# An antibody against ribosomal protein L33-B

A lone tryptophan sits among the strands of the target, a putative 60S ribosomal protein L33-B from Agaricomycotina. The binder facing it is an antibody Fv, with each chain numbered sequentially.

Target: MASRLYIKGRILGHKRGKRNSRPNQSLLQIEGVDNKEAAGHYLGKRVAYVYKAKREINGSRVRVIWGRISRSHGNSGAVKSKFRTNLPAKTFGASCRIMLFPSNI

Starting design: VH: EVQLVQSGAEVKKPGESLKISCKGSGYSFTFSMIGWVRQMPGKGLEWMGIIFIDFGLNRYSPSFQGQVTISADKSITTAYLQWSSLKASDTAMYYCAREILGSTGDAYDLWGQGTLVTVSS VL: DIVMTQTPLSSPVTLGQPASISCRSSQSLLDFFGDNYLSWLQQRPGQPPRLLIYEASNRDSGVPDRFSGSGAGTDFTLKISRVEAEDVGVYYCMQTRHDPPTFGGGTKVEIK

A model of the two together, with the target as the first chain:
């Protein structure tokens, strides 16, 4: 039985639209996921990009950008995701967290 | 100032119930979890379980599953640790601690002051 | 459960001298991406634990640079380059790679 509330992911890249104003799609690698079938278990799951900002707000520099896994990408286990706001361009290789609990709440 | 404030020390008899609290203050706690850690007198640290306050989802160490209940009230950003029937072996200091899921590798970066629970006949 | 073995159990140290604490896990603490899920905590007498080091080698905010962590996989070390009176206490390693999270047995650092 999985005991974690989330699993780790890593940002592999961003697919920008043809215009700067379009939301970015982010390509993610999920821990231990190396095929398309396994990636399918994560479709629709919430994903959090957690980062530290320079300025504290209420004693914390930790910020979160929420997104969702939208579809599998290729046959090697990668997934596409959409975040509520564009992730910074320099987030290549950065960690994210995929929520393992139901996404419909 | 961000801190975790726990309820005060308790002196109980075996068989009594108890619920202790851990309240976050100074919050901008998006996406944080509260874990509970036991320290028996003169001993090391033991992880009991954790709750994701925002969603009310918890998990327990197998050693504590069925022994305690971890719960939360999201509206006041408070986690609870509860016994239905205390035993003398529950005598310990109980800490709550915050896990932030950023780049800290699930580390516990903020700790409450502890709640001493004494159970004696 | 993952066993975390700390040595020494007690480390009496002369002020200004280095201290070194070892932590060994019964299984690797590396994740798929190469990050180590190992942290070091300090518990001063009468106080709650305090985070010193996360991901094996990163100092938490406000932790003096005389504290350093190293190691990977199953073998980890916390070093204090010059022990000060305020460093007295018990130091714990903690793994969060495998469920349940587990702690080492602790190492007491004291001034001799």

All structures and outcomes here are computed rather than measured, with each variant judged at its predicted interface. Each round mutates the best design so far.

## The hydrophobic patch and the charged edge

Round 1. Does heavy-chain F55M with light-chain Y37Q compromise recognition of the target?

Result: Yes, predicted recognition suffers. In CDR-H2, Phe55 lies against target Arg46, Phe101 and Ile105, while CDR-L1 Tyr37 only grazes target Arg4 and Lys8. The variant cannot be placed reliably. Losing the phenylalanine's flat packing surface may matter, but either mutation could be responsible.

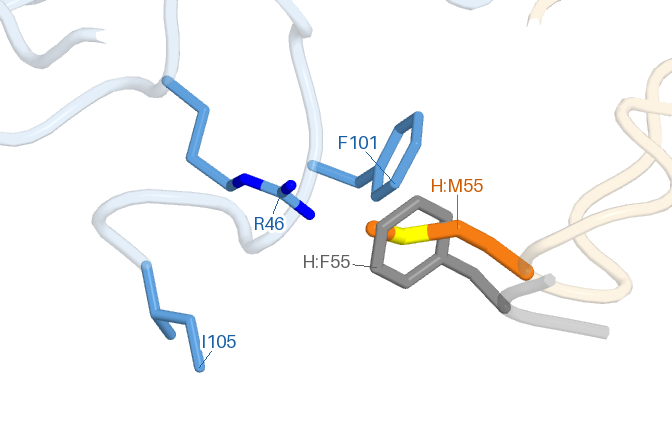
Heavy-chain F55M, with the old side chain gray, the new one orange, and target Arg46, Phe101 and Ile105 blue. Throughout, dashed lines are the polar contacts of just the one model drawn; the text follows the consensus of the predictions, so the two can differ.

Round 2. Is the light-chain F33Y variant worse at binding than the best design so far?

Result: Yes, it is predicted to be worse. This CDR-L1 phenylalanine covers target Lys8, Gly9, Arg10, Gln29 and Glu31, and its backbone hydrogen-bonds to Arg10. Tyrosine adds only a hydroxyl, perhaps too bulky or polar here, though there is no dependable pose to confirm this.

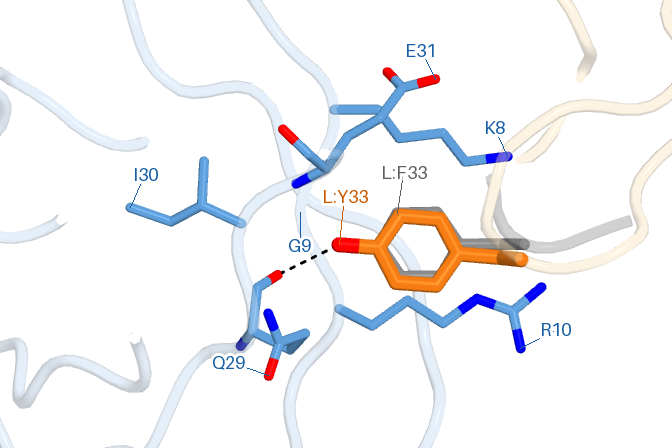
Light-chain F33Y beside target Lys8, Arg10, Gln29 and Glu31.

Round 3. What happens to binding in the light-chain D31P variant?

Result: It is expected to fall. Asp31 in CDR-L1 forms a salt bridge with target Lys8, despite the like charge of target Glu31 nearby. Proline removes the charge and may distort the loop, although its placement is uncertain.

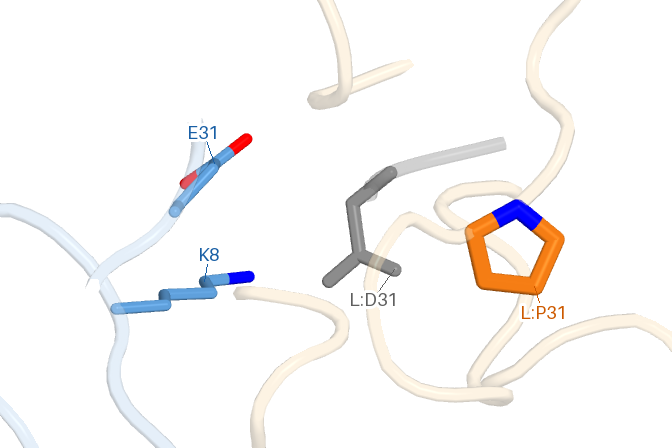
Light-chain D31P beside target Lys8 and Glu31.

Round 4. Is binding worse or better with heavy-chain F31E/F55R?

Result: Worse, by prediction. Phe31 in CDR-H1 nestles among target Ala48, Val50, Trp66, Arg97 and Met99, and heavy-chain Phe55 meets target Arg46, Phe101 and Ile105. Charged replacements probably suit these largely hydrophobic surfaces poorly, but no reliable pose emerges and the two effects cannot be separated.

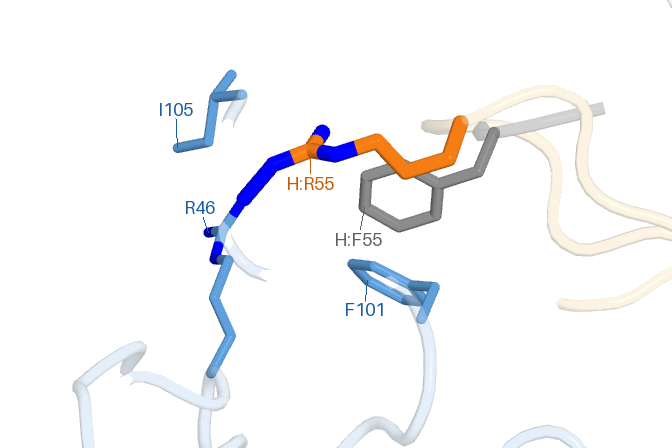
Heavy-chain F55R beside target Arg46, Phe101 and Ile105.

Round 5. Does heavy-chain F52I with light-chain D31W compromise recognition?

Result: Yes, modelled recognition declines. The mutations remove a CDR-H2 ring that touches target Leu5, Met99 and Phe101, along with a CDR-L1 charge paired with target Lys8. Either loss could hurt, and where the replacements would sit is unresolved.

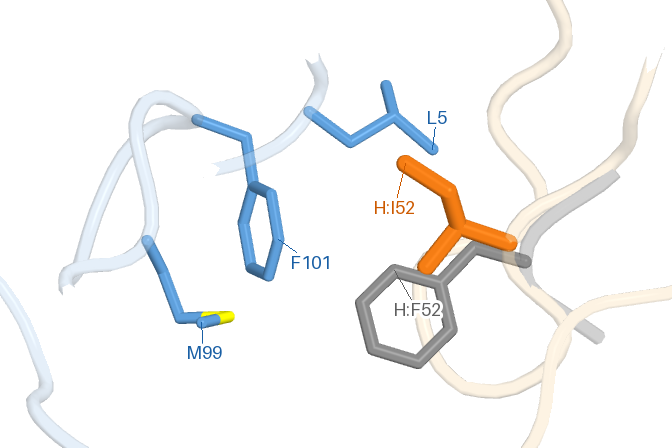
Heavy-chain F52I, laid onto the earlier design's pose, near target Leu5, Met99 and Phe101.

Round 6. Does light-chain F32S/D35E bind less well than the best design so far?

Result: No, the predictions are comparable. In CDR-L1, Ser32 only brushes target Glu31 and Gly32, where phenylalanine had packed. Glu35 gives up aspartate's salt bridge to target Lys8 and skims target Ser95. Heavy-chain Phe31 also loses target Met99. The contacts do not explain why these losses are tolerated, and neither mutation is kept.

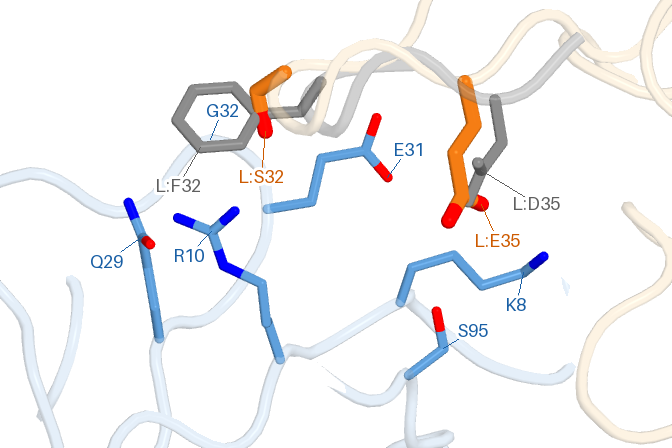
Light-chain F32S/D35E near target Lys8, Glu31, Gly32 and Ser95.

Round 7. What happens to binding with heavy-chain F31D and light-chain D31T?

Result: Predicted binding drops. Aspartate replaces the CDR-H1 ring beside target Trp66, and threonine cannot retain the CDR-L1 salt bridge to target Lys8. Both are plausible costs, though the variant has no trustworthy pose. The starting design stays in place.

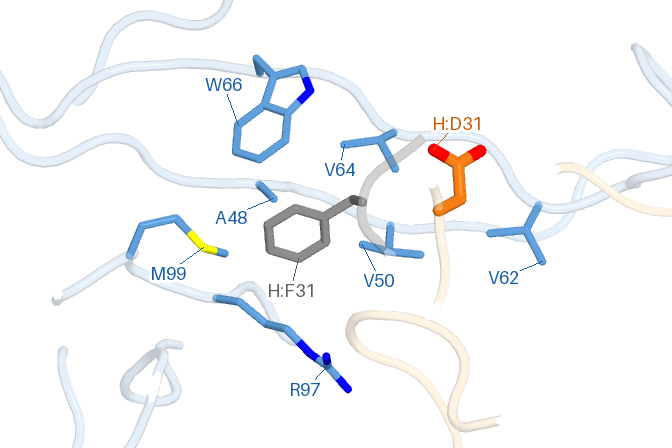
Heavy-chain F31D among target Ala48, Val50, Trp66, Arg97 and Met99.

## Around CDR-H1 and CDR-H2

Round 8. Is binding worse or better with heavy-chain M33F?

Result: Better, in the model. Like the methionine before it, CDR-H1 Phe33 rests against target Leu5 and Tyr6. A broader, more rigid side chain probably fills this space better, even though heavy-chain Glu99 loses its hydrogen bond to target Tyr6. M33F is carried forward.

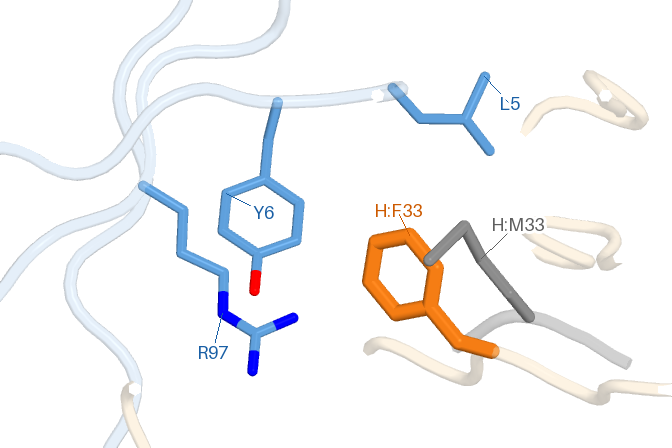
Heavy-chain M33F beside target Leu5, Tyr6 and Arg97.

Round 9. Does heavy-chain L57F compromise recognition?

Result: No, predicted recognition is about the same. Leucine at this CDR-H2 position touches target Phe101, and phenylalanine also reaches Pro102 and Ile105. Heavy-chain Arg59 picks up target Leu5, and heavy-chain Glu99 regains its bond to target Tyr6. The added contacts bring no clear benefit, so leucine stays.

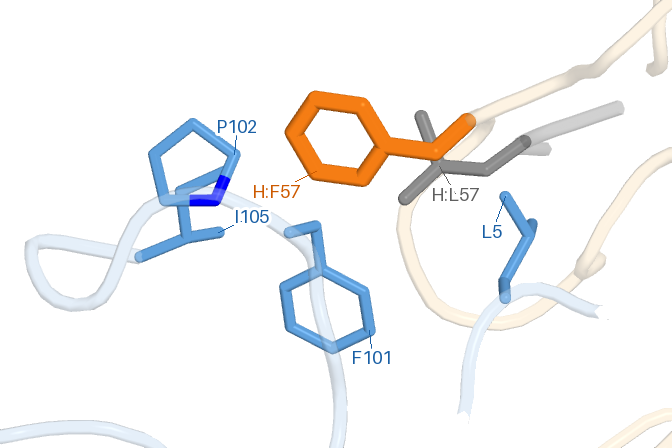
Heavy-chain L57F near target Leu5, Phe101, Pro102 and Ile105.

Round 10. Is heavy-chain N58T worse at binding than the best design so far?

Result: No, computed binding is similar. Either side chain at this CDR-H2 position hardly reaches target Leu5, which suggests a peripheral role. Heavy-chain Arg59 again gains contact with that leucine, but the mutation is not kept.

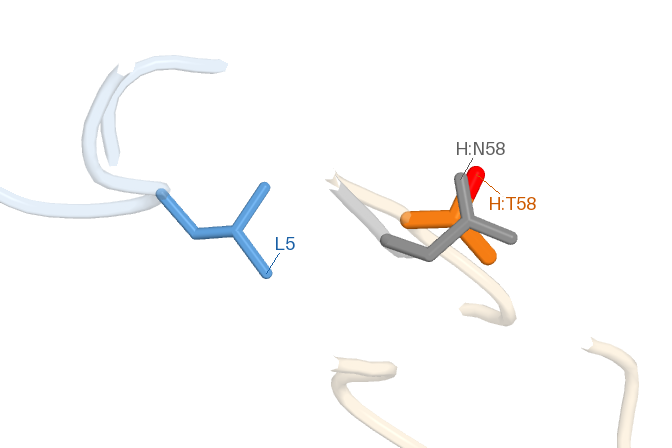
Heavy-chain N58T near target Leu5.

Round 11. What happens to binding in the heavy-chain S28T/T30R variant?

Result: It is predicted to fall sharply. In CDR-H1, Ser28 lightly touches target Asn58 and Ser60, while Thr30 sits against target Val64. A long, charged arginine may fit badly there, but the pose is uncertain and S28T could also contribute.

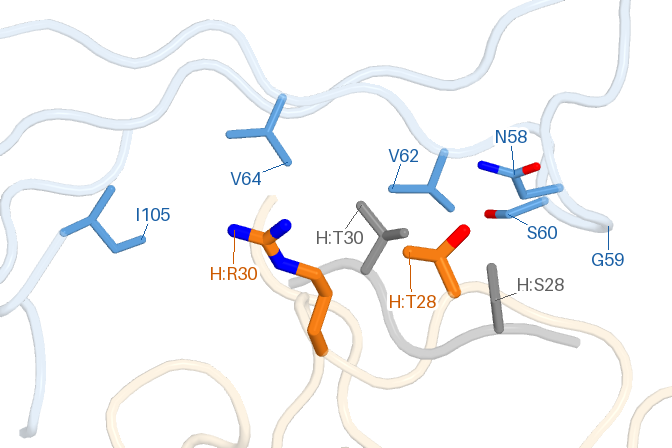
Heavy-chain S28T/T30R, laid onto the earlier design's pose, near target Asn58, Ser60 and Val64.

## The target's terminal loops and neighbouring strands

Round 12. Is binding worse or better with heavy-chain L57E and light-chain D99T?

Result: Predicted binding is better. Glu57 in CDR-H2 preserves leucine's contact with target Phe101. In CDR-L3, Asp99 touched target Ala2, whereas Thr99 meets both Ala2 and Ser3. Heavy-chain Arg59 also settles against target Leu5. A closer fit along the target's N-terminus may help, though neither mutation can be credited alone. Both are carried forward.

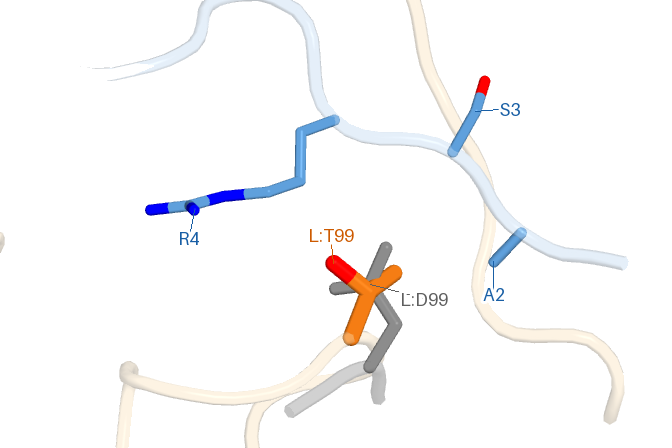
Light-chain D99T beside target Ala2, Ser3 and Arg4.

Round 13. Does heavy-chain G102L with light-chain F32S compromise recognition?

Result: No, modelled recognition improves. Gly102 in CDR-H3 scarcely reached target Val50, but leucine lies along Val50, Tyr51 and Lys52. In CDR-L1, serine trades the ring's packing against target Gln29, Glu31 and Gly32 for hydrogen bonds to Glu31 and the Gly32 backbone.

Elsewhere, heavy-chain Glu99 hydrogen-bonds to target Tyr6 again, the heavy-chain Ile100 backbone bonds to target Arg97, and light-chain Asp31 moves against target Glu31. Added hydrophobic surface and better polar pairing could each contribute. Both mutations are kept.

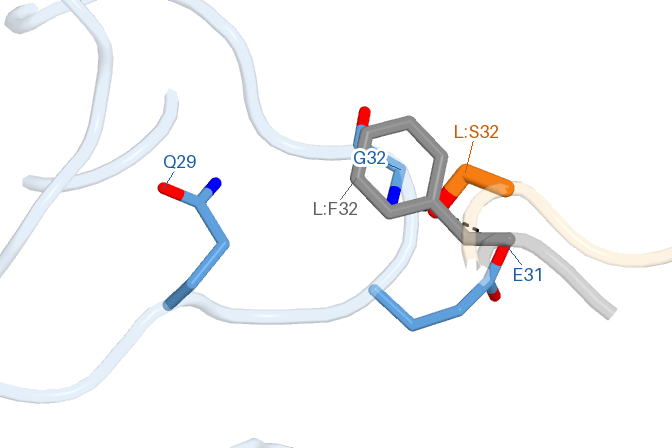
Light-chain F32S beside target Gln29, Glu31 and Gly32.

Round 14. Does light-chain D35E bind less well than the best design so far?

Result: No, they are predicted to be comparable. Asp35 in CDR-L1 now forms salt bridges with target Lys8 and Arg10, whereas the longer glutamate merely grazes Arg10. New packing between light-chain Tyr37 and target Lys8 may compensate, or the bridges may be worth little. Aspartate stays.

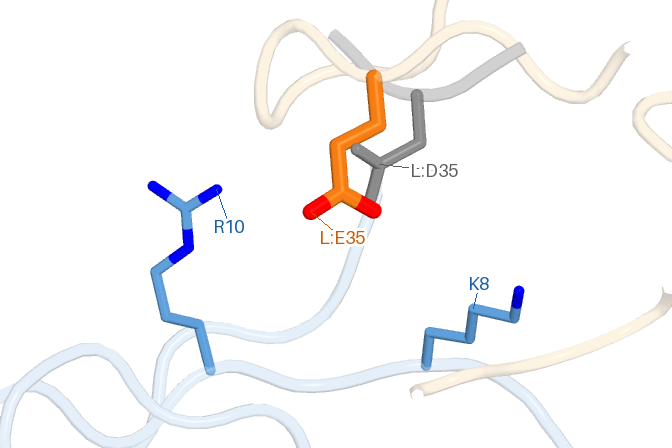
Light-chain D35E beside target Lys8 and Arg10.

Round 15. What happens to binding with heavy-chain I50H/I51F?

Result: Computed binding drops steeply. In CDR-H2, His50 keeps isoleucine's contact with target Leu5, while Phe51 loses a faint touch there and finds no stable partner.

Other heavy-chain residues shift. Phe52 takes over target Met99 from Phe33, Arg59 switches its hydrogen bond from the backbone of target Arg4 to that of Ser3, Leu101 gains target Tyr6, and Ile100 loses its bond to target Arg97. Added polarity or bulk may disturb how the loops are supported.

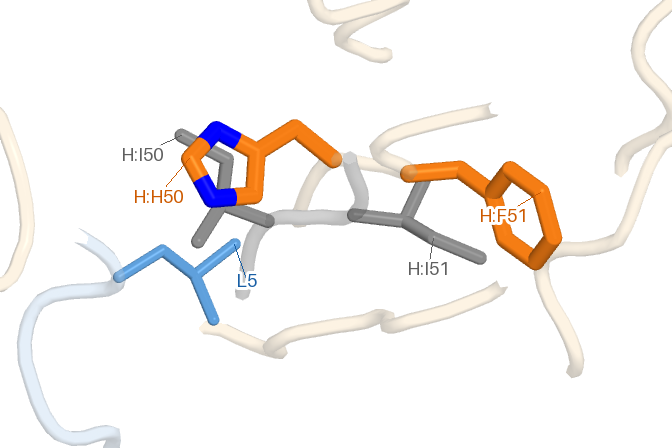
Heavy-chain I50H/I51F near target Leu5.

Round 16. Is binding worse or better with light-chain D35T/R97E?

Result: Far worse, by prediction. Thr35 in CDR-L1 loses the salt bridges to target Lys8 and Arg10. In CDR-L3, Arg97 paired with target Glu31, but Glu97 puts a like charge beside it, while gaining a salt bridge to target Lys8 and a backbone hydrogen bond to target Arg4.

Heavy-chain Phe31 and Ile100 lose target Arg97, and heavy-chain Phe33 loses target Met99. These losses and the repulsion may outweigh the gains, which also include heavy-chain Pro62 on target Met1 and Ala2, and heavy-chain Leu101 on target Tyr6.

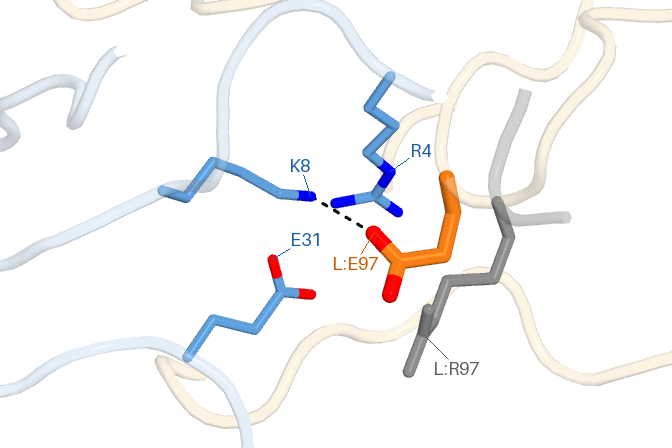
Light-chain R97E beside target Arg4, Lys8 and Glu31.

## The whole interface

The overall best design comes from round 13 and carries heavy-chain M33F/L57E/G102L and light-chain F32S/D99T. Its interface is confidently modelled, and its predicted binding is far better than the starting design's.

Final design: VH: EVQLVQSGAEVKKPGESLKISCKGSGYSFTFSFIGWVRQMPGKGLEWMGIIFIDFGENRYSPSFQGQVTISADKSITTAYLQWSSLKASDTAMYYCAREILLSTGDAYDLWGQGTLVTVSS VL: DIVMTQTPLSSPVTLGQPASISCRSSQSLLDSFGDNYLSWLQQRPGQPPRLLIYEASNRDSGVPDRFSGSGAGTDFTLKISRVEAEDVGVYYCMQTRHTPPTFGGGTKVEIK

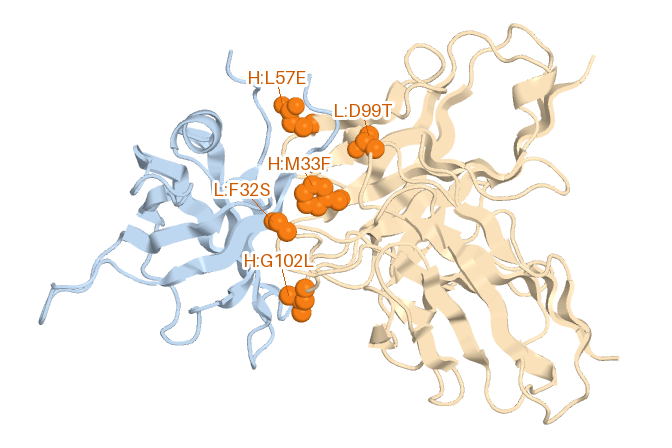
The final complex, with the target pale blue, the binder pale orange, and side chains that differ from the start as orange spheres.

On the hydrophobic patch, the predictions favor heavy-chain aromatics: Phe31 by target Val50 and Trp66, Phe33 on target Leu5 and Tyr6, and Phe52 and Phe55 around target Trp66 and Phe101. Of these, only position 33 was tested alone. Heavy-chain Leu102 extends the packing, while hydrogen bonds tie CDR-H3 to target Tyr6 and Arg97.

Along the charged edge, they favor light-chain Phe33, an acidic light-chain Asp31 facing target Lys8, and a basic light-chain Arg97 facing target Glu31. Small polar residues appear to suit light-chain positions 32 and 99, although these, like heavy-chain Leu102, improved the design only in paired mutations. Heavy-chain positions 57 and 58 tolerate some variation, and light-chain position 35 accepts either acid.

The predictions argue against tyrosine at light-chain 33 and proline at light-chain 31. On the evidence of paired mutations, they also disfavor replacing the heavy-chain rings with charges, reversing the charge at light-chain 97, and adding bulk or polarity at heavy-chain 30, 50 and 51.